Design review of a minibinder against a TerB family protein

The starting design was a helical minibinder of 65 residues, modelled against a TerB family tellurite resistance protein from Bacteroidales, or possibly one domain of it.

Target: MNTDIKNLAAVLATVVWADGVYDEAEKVAVEEIAEALELDNAELTAAVEAALGEVENMNEEQVNEYILNNSAEIDEEEAEIVFEAALQIAIVDGVLGTEEVDNLLAVASALGIDDARAVLLIIDLAKEEEELELAF

Starting binder: SNIDFEAITVEDFKEFAKLYSGEVAELVESLGGSLKAARKYFELLAKYVPKFRSALLKFIEEKNQ

Predicted starting complex, target first:
């Protein structure tokens, strides 16, 4: 993976920010992402926690700028891999609501992913997760 | 303009999906004829994808002529 771990962690942290929760389920999801992407788990975890500290007091406009700045360095070829990692975090509590989808679409846009494609990726995951609640 | 998803049959979902894109056609085929699932996912697409919404509205209007 060519994406800098710091930029990946920044994107994941903005999804945690939108959910408002960083507990055991989210930490396990970060570990699973590190394993799937063959990244050092301790390094990714530390980077996510540092990024959470950065976004902790940001408003929505500031978070959108943070997403743009960190996503700009992510290669087009890795954009969907990063987006799917972000999506994994978003669904971990079993509910996908309007605020999470709005945030995910901001992430997709910043990564250069077409909106139809991003929605289809969300649908593909929702099809596989029968217990996932779509709260719109 | 609101889309009445309850008025759309499974055959209409399949027909529209094939006209719209191969990806949406594959989605509809994967749903196994589930009308409830097709409505749910088309609602999501129409909410967030303006081109999809516009194409679906046009398809429905042409069916009702």
């Amino acid at each position: 993976m060519n994406t800098d771990i710091k930029n990946l962690a920044a994107v994941l942290a903005t999804v945690v920010w939108a959910d408002g929760v960083y507990d055991e389920a989210e930490k396990v999801a970060v570990e699973e992402i590190a394993e799937a992407l063959e990244l050092d788990n301790a390094e990714l975890t530390a980077a996510v926690e540092a990024a959470l500290g950065e976004v902790e007091n940001m408003n929505e406009e500031q978070v959108n700028e943070y997403i743009l700045n960190n996503s700009a360095e992510i290669d087009e070829e890795e954009a969907e891999i990063v987006f799917e990692a972000a999506l994994q975090i978003a669904i971990v509590d079993g509910v996908l609501g309007t605020e999470e989808v709005d945030n995910l679409l901001a992430v997709a846009s910043a990564l250069g992913i077409d909106d139809a494609r991003a929605v289809l990726l969300i649908i593909d995951l929702a099809k596989e997760e029968e217990e996932l609640e779509l709260a719109f | 303009s609101n889309i009445d998803f309850e008025a759309i049959t499974v055959e209409d979902f399949k027909e529209f999906a094939k006209l719209y894109s191969g990806e949406v056609a594959e989605l509809v085929e994967s749903l196994g004829g589930s009308l409830k699932a097709a409505r749910k996912y088309f609602e999501l697409l129409a909410k967030y994808v303006p081109k999809f919404r516009s194409a679906l509205l046009k398809f429905i209007e042409e069916k009702n002529q």

The binder's second and third helices, with the loop after the third, lay against a mostly helical site near the target's C-terminus. That site combined hydrophobic residues, including V101, L105, V119, L120, I123, L134 and F136, with the charged D115, R117 and K127. All structures and outcomes here are predictions from a structural model, plausible but untested by experiment. Each new design was compared with the working design, the best obtained up to that point.

Design 1. S30→M replaced a serine in the binder's second helix that hydrogen-bonded to target K127. Carrying this change, the binder was predicted to be greatly impaired relative to the starting design. No reliable bound arrangement emerged. Methionine lacks the hydroxyl and is much longer, so a lost bond or crowding may have been responsible.

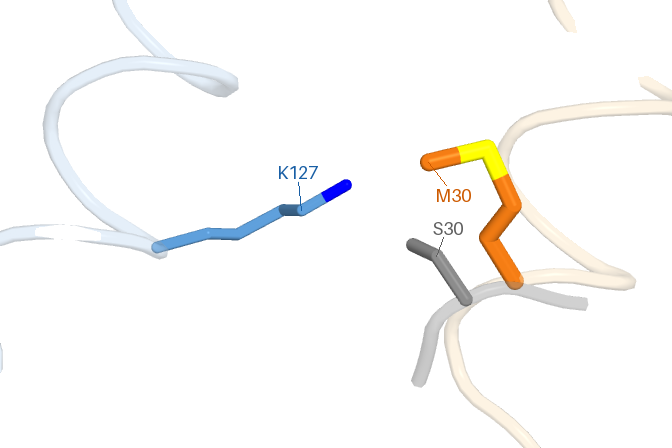
S30→M beside target K127, with the old side chain in gray, the new one in orange and target residues in blue. Dashes in these pictures mark polar contacts in a single prediction; the description keeps to bonds found in a majority of the models.

Design 2. E23→L changed a second-helix glutamate that formed a salt bridge with target R117 and rested against L120. Versus the working design, this variant was probably a much weaker binder. The model could not place it with confidence. Leucine cannot pair with arginine, which suggests that the charge helped to position the helix.

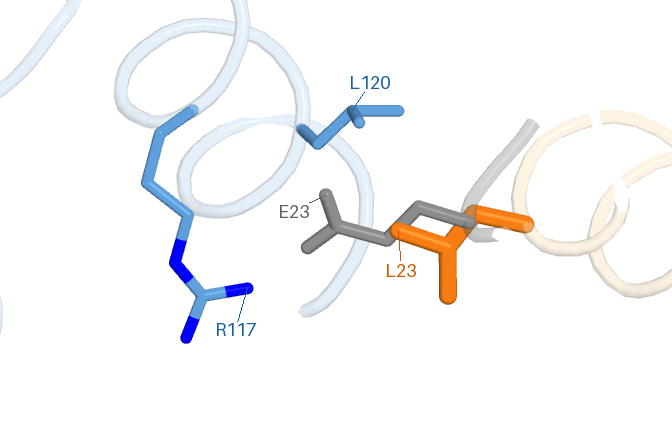
E23→L with target R117 and L120.

Design 3. L45→N altered a third-helix contact with target V119, L120 and I123, while V49→W altered a loop contact with D115, A116 and V119. With both made, binding was likely to be far poorer. The complex was left undefined. A polar amide on a hydrophobic surface and a bulky ring in a valine's space were both plausible causes.

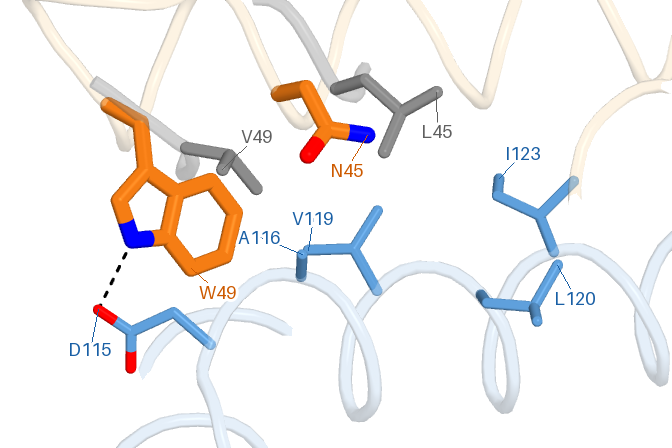
L45→N and V49→W with target D115, A116, V119, L120 and I123.

Design 4. E23→V changed the partner of target R117, and Y48→R replaced a third-helix ring lying on target V101 and L105. The binder carrying them was predicted to be severely impaired. It had no dependable placement. The pair removed an acid and brought a charge to a hydrophobic patch, and either might have been enough.

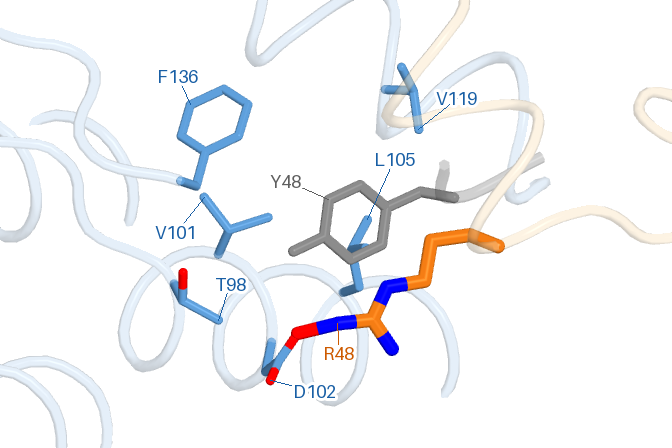
Y48→R with target T98, V101, L105 and F136.

Design 5. L27→V shortened a second-helix residue touching target I123 and K127, and L45→I reshaped the contact with V119, L120 and I123. This variant was probably much weaker than the working design. Its position on the target was uncertain. Both new residues branch near the backbone and favor helices less than leucine does, so preserving hydrophobicity was apparently not enough.

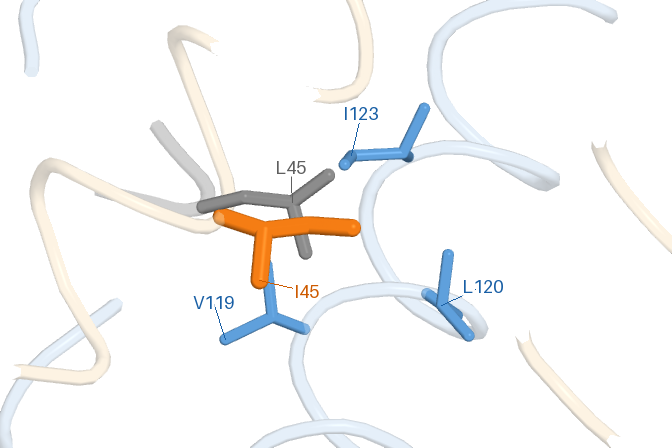
L45→I with target V119, L120 and I123.

Design 6. E43→R in the third helix and K51→R in the fourth changed residues with no consistent target contact. With these changes, binding was likely to be better, and this became the working design. R51 formed salt bridges with target D114 and D115, and binder Y48 gained contact with F136, while R43 still had no regular partner. The new bridges offered a reasonable explanation, though added positive charge facing an acidic target may also have helped, and neither change was tried alone.

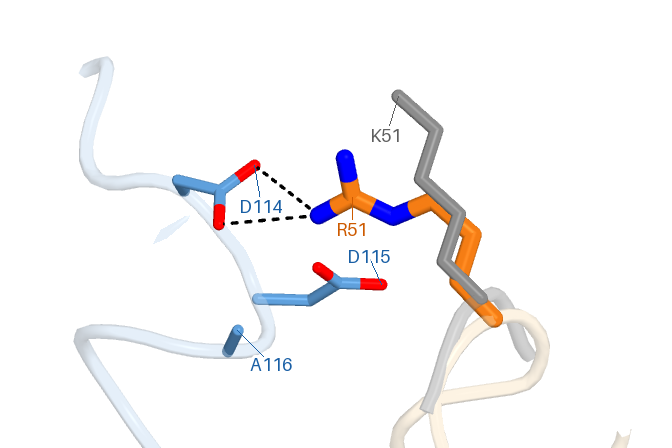
K51→R with target D114, D115 and A116.

Design 7. L44→R replaced a third-helix leucine against target V119, I123 and F136, and R51→Q replaced the partner of D114 and D115. Carrying both, the binder was expected to be greatly impaired. No credible complex was obtained. Burying a charge among hydrophobic residues probably cost a good deal, but the loss of the salt bridges could have contributed.

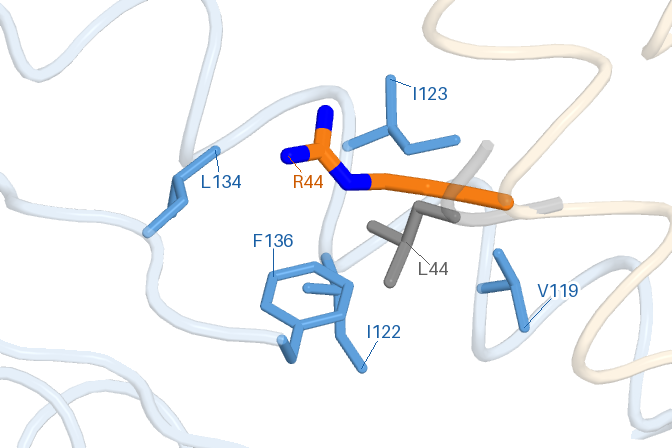
L44→R with target V119, I123 and F136.

Design 8. L27→F enlarged a residue that, in the working design, touched target I123. Versus that design, the variant was probably a far weaker binder. The model settled on no convincing arrangement. A rigid ring may have fitted this space less well than leucine.

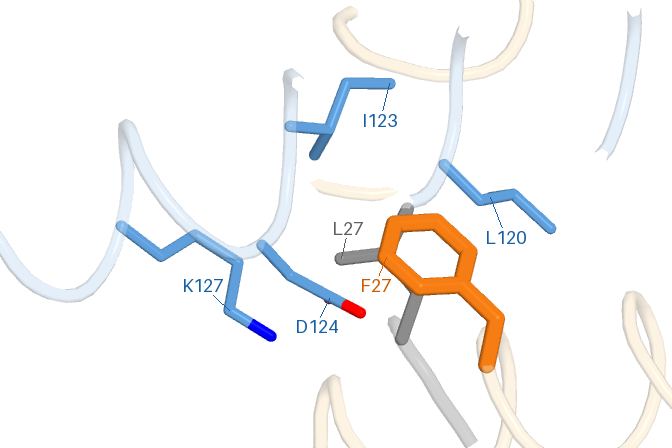
L27→F with target L120, I123, D124 and K127.

Design 9. Y48→F removed the hydroxyl from the ring lying on target V101, L105 and F136. Binding was predicted to be better, and the change was carried forward. F48 kept those contacts and added T98, which binder K47 now also touched. The mostly nonpolar patch probably suited a ring with no hydroxyl to strip of water.

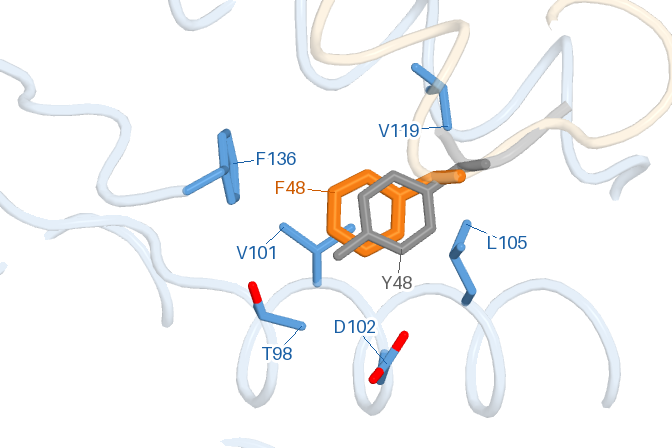
Y48→F with target T98, V101, L105 and F136.

Design 10. L44→F enlarged a residue then touching target V119, L134 and F136, and K58→A trimmed a fourth-helix residue with no lasting target contact. The binder carrying both was improved in predicted binding and became the working design. F44 retained the leucine's partners and also reached V101, I122 and I123, while binder V24 met L120. A58 made no regular contact. Fuller packing by the ring was the likelier explanation, although the changes were not separated.

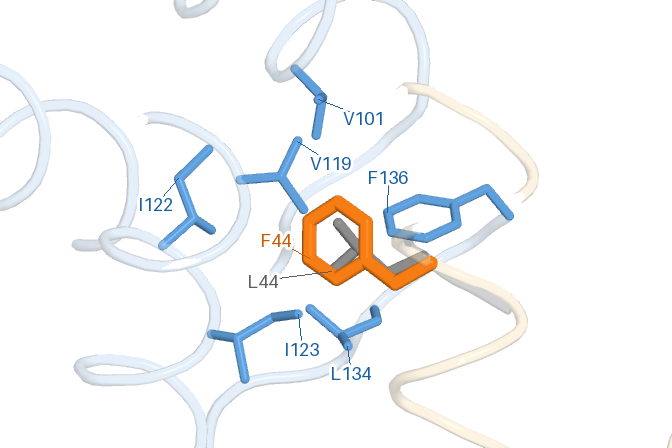
L44→F with target V101, V119, I122, I123, L134 and F136.

Design 11. L27→F changed the contact with target I123, and F44→M replaced the ring spanning the central hydrophobic patch. Versus the working design, this was probably the weaker binder. F27 touched L120 as well as I123, but M44 lost V101 and L134. Binder V24, K40 and L45 also lost contact with L120, L134 and I123, respectively. Methionine may have filled the patch less well, though L27→F had already been unfavorable alone.

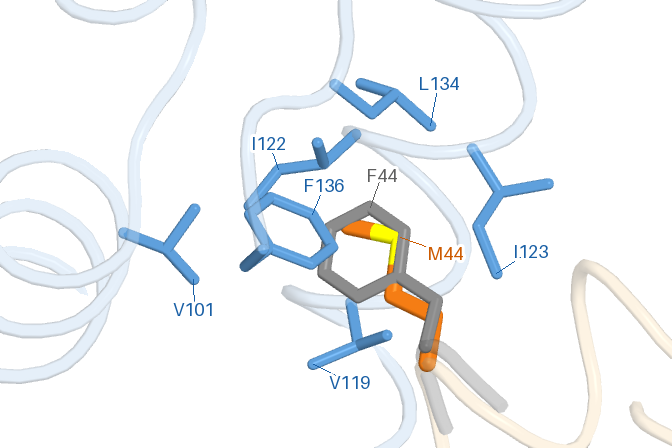
F44→M with target V101, V119, I122, I123, L134 and F136.

Design 12. F48→H changed the ring on target T98, V101, L105 and F136, and A58→K restored a lysine with no consistent contact. With both made, binding was likely to be much poorer. H48 held only V101 and L105, and K58 found no steady partner. Binder K47 exchanged T98 for a hydrogen bond to the F136 backbone, and K40 left L134. The smaller, more polar ring was probably a poor match for the patch.

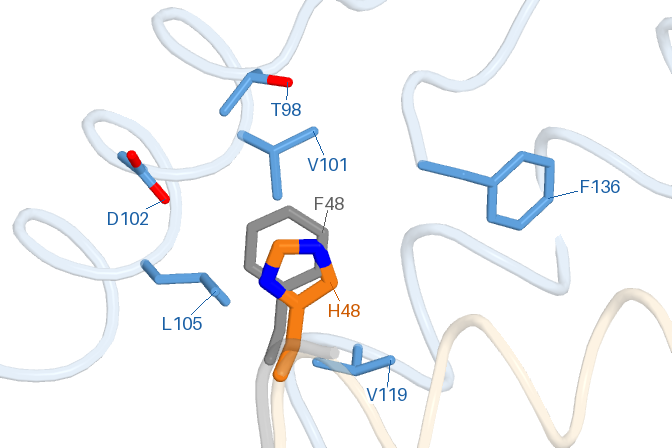
F48→H with target T98, V101, L105 and F136.

Design 13. L27→F altered the contact with target I123, and V49→A shortened the loop residue against D115, A116 and V119. Carrying these, the binder was predicted to be heavily impaired. F27 added L120, but A49 kept only D115. Binder Y20 and L45 picked up A116 and E23 pressed against R117, while the S30 hydrogen bond and the V24 and K40 contacts disappeared. Extra bulk at one position and a gap at the other may have unsettled the fit.

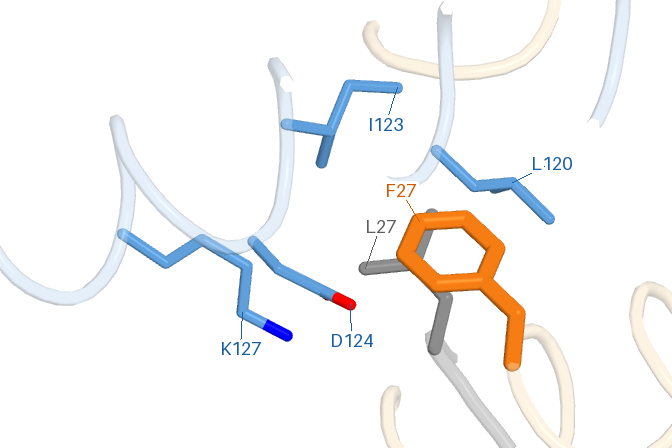
L27→F with target L120, I123, D124 and K127.

Design 14. F44→I replaced the central ring, and V49→S replaced the valine against target D115, A116 and V119. This variant was probably far weaker than the working design. I44 touched only I123 and F136. S49 hydrogen-bonded to D115 and kept A116 but lost V119, and binder E23, L27 and K40 lost packing contacts. The new hydrogen bond apparently could not make up for the reduced hydrophobic coverage.

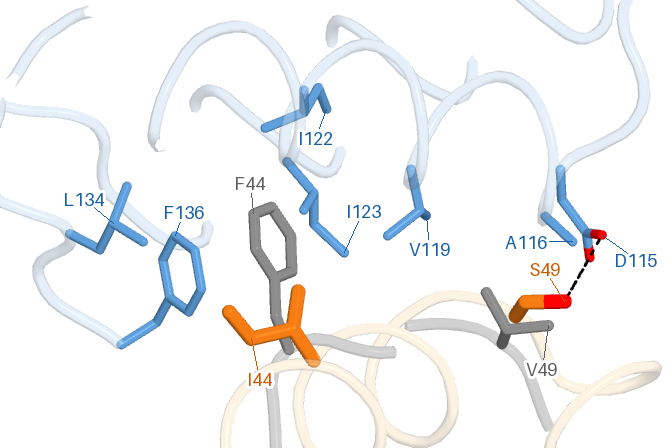
F44→I and V49→S with target D115, A116, V119, I123 and F136.

Design 15. S30→N changed the hydrogen-bond partner of target K127, and F44→I again replaced the central ring. With this pair, binding was likely to be poorer. N30 only grazed K127, I44 again reached just I123 and F136, and binder V24, L27 and K40 lost their contacts. The decline was smaller than in design 14, which hinted that V49→S cost more than S30→N.

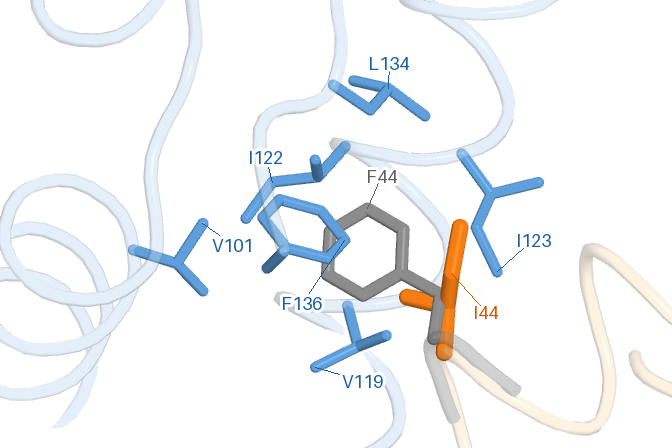
F44→I with target V101, V119, I122, I123, L134 and F136.

Design 16. E23→W replaced the glutamate that paired with target R117 and touched L120. The binder carrying it was impaired in predicted binding. W23 lay against both residues, but the salt bridge was gone. An indole can stack on arginine, yet this seemed an incomplete substitute for charge pairing.

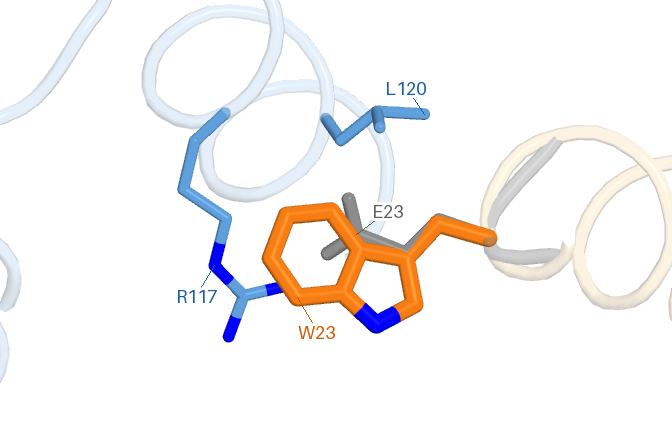
E23→W with target R117 and L120.

Design 17. L27→A cut back the contact with target I123, and F48→Y returned the hydroxyl to the ring on T98, V101, L105 and F136. Versus the working design, this was probably a much weaker binder. It shifted on the target, with A27 touching L120 and Y48 trading F136 for a hydrogen bond to the A135 backbone. Binder Y41 gained V119 and a bond to the A116 backbone, but E23 and V24 left L120, S30 lost K127, and E23 approached the like-charged D114. Earlier designs had accommodated Y48, so the shortened residue 27 may have prompted the shift.

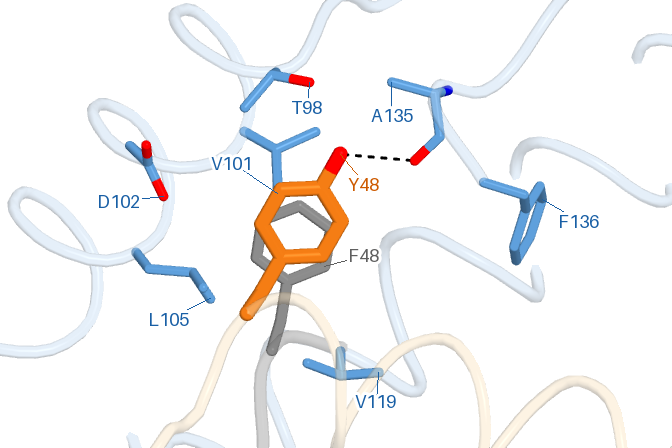
F48→Y with target T98, V101, L105, A135 and F136.

Design 18. V24→L and L27→W enlarged second-helix residues touching target L120 and I123, respectively. With both changes, binding was likely to be far poorer. No trustworthy complex was predicted. The added bulk may have held the helix away from the target.

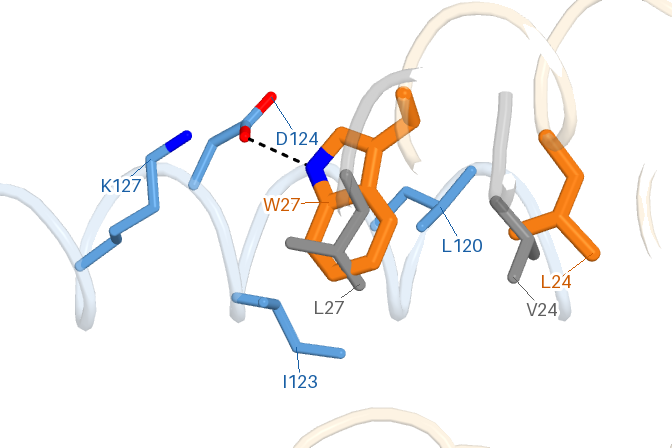
V24→L and L27→W with target L120, I123, D124 and K127.

The best design overall was design 10, which carried E43→R, L44→F, Y48→F, K51→R and K58→A. It had a confidently modelled interface and was predicted to bind far better than the starting design.

Final binder: SNIDFEAITVEDFKEFAKLYSGEVAELVESLGGSLKAARKYFRFLAKFVPRFRSALLAFIEEKNQ

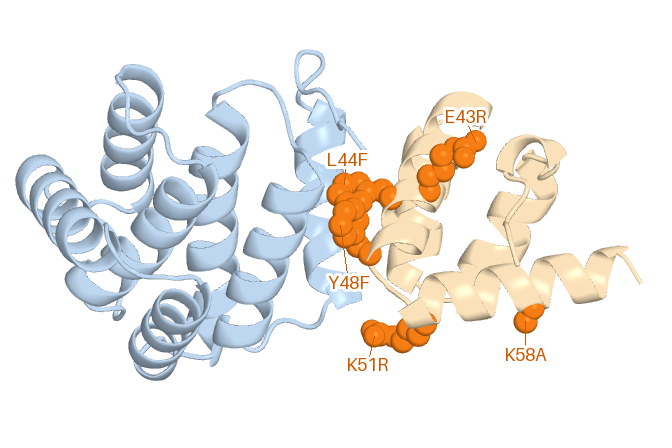
The final complex, with the target in pale blue, the binder in pale orange and side chains that differ from the start as orange spheres.

The predictions favored a hydrophobic center built on the binder's third helix. Phenylalanine at 44 covered target V101, V119, I122, I123, L134 and F136, and phenylalanine at 48 covered T98, V101, L105 and F136. Binder L45 and V49 extended this surface toward L120 and A116, while Y41, L31, K40 and K47 supplied contacts that were never varied directly. On the second helix, the preferred residues were V24 against L120 and leucine at 27 against I123. Every design with a larger or smaller residue at 27 fared worse, though only phenylalanine was tried alone.

At the rim, the predictions favored glutamate at 23 for target R117 and serine at 30 for K127. Arginine at 51 came with a predicted gain, but its salt bridges to D114 and D115 were not among the final model's contacts, so its role remained less certain, as did those of R43 and A58. The modelling argued against polar or charged residues in the hydrophobic center, smaller side chains at 44 or 49, and hydrophobic replacements for the polar contacts at the rim.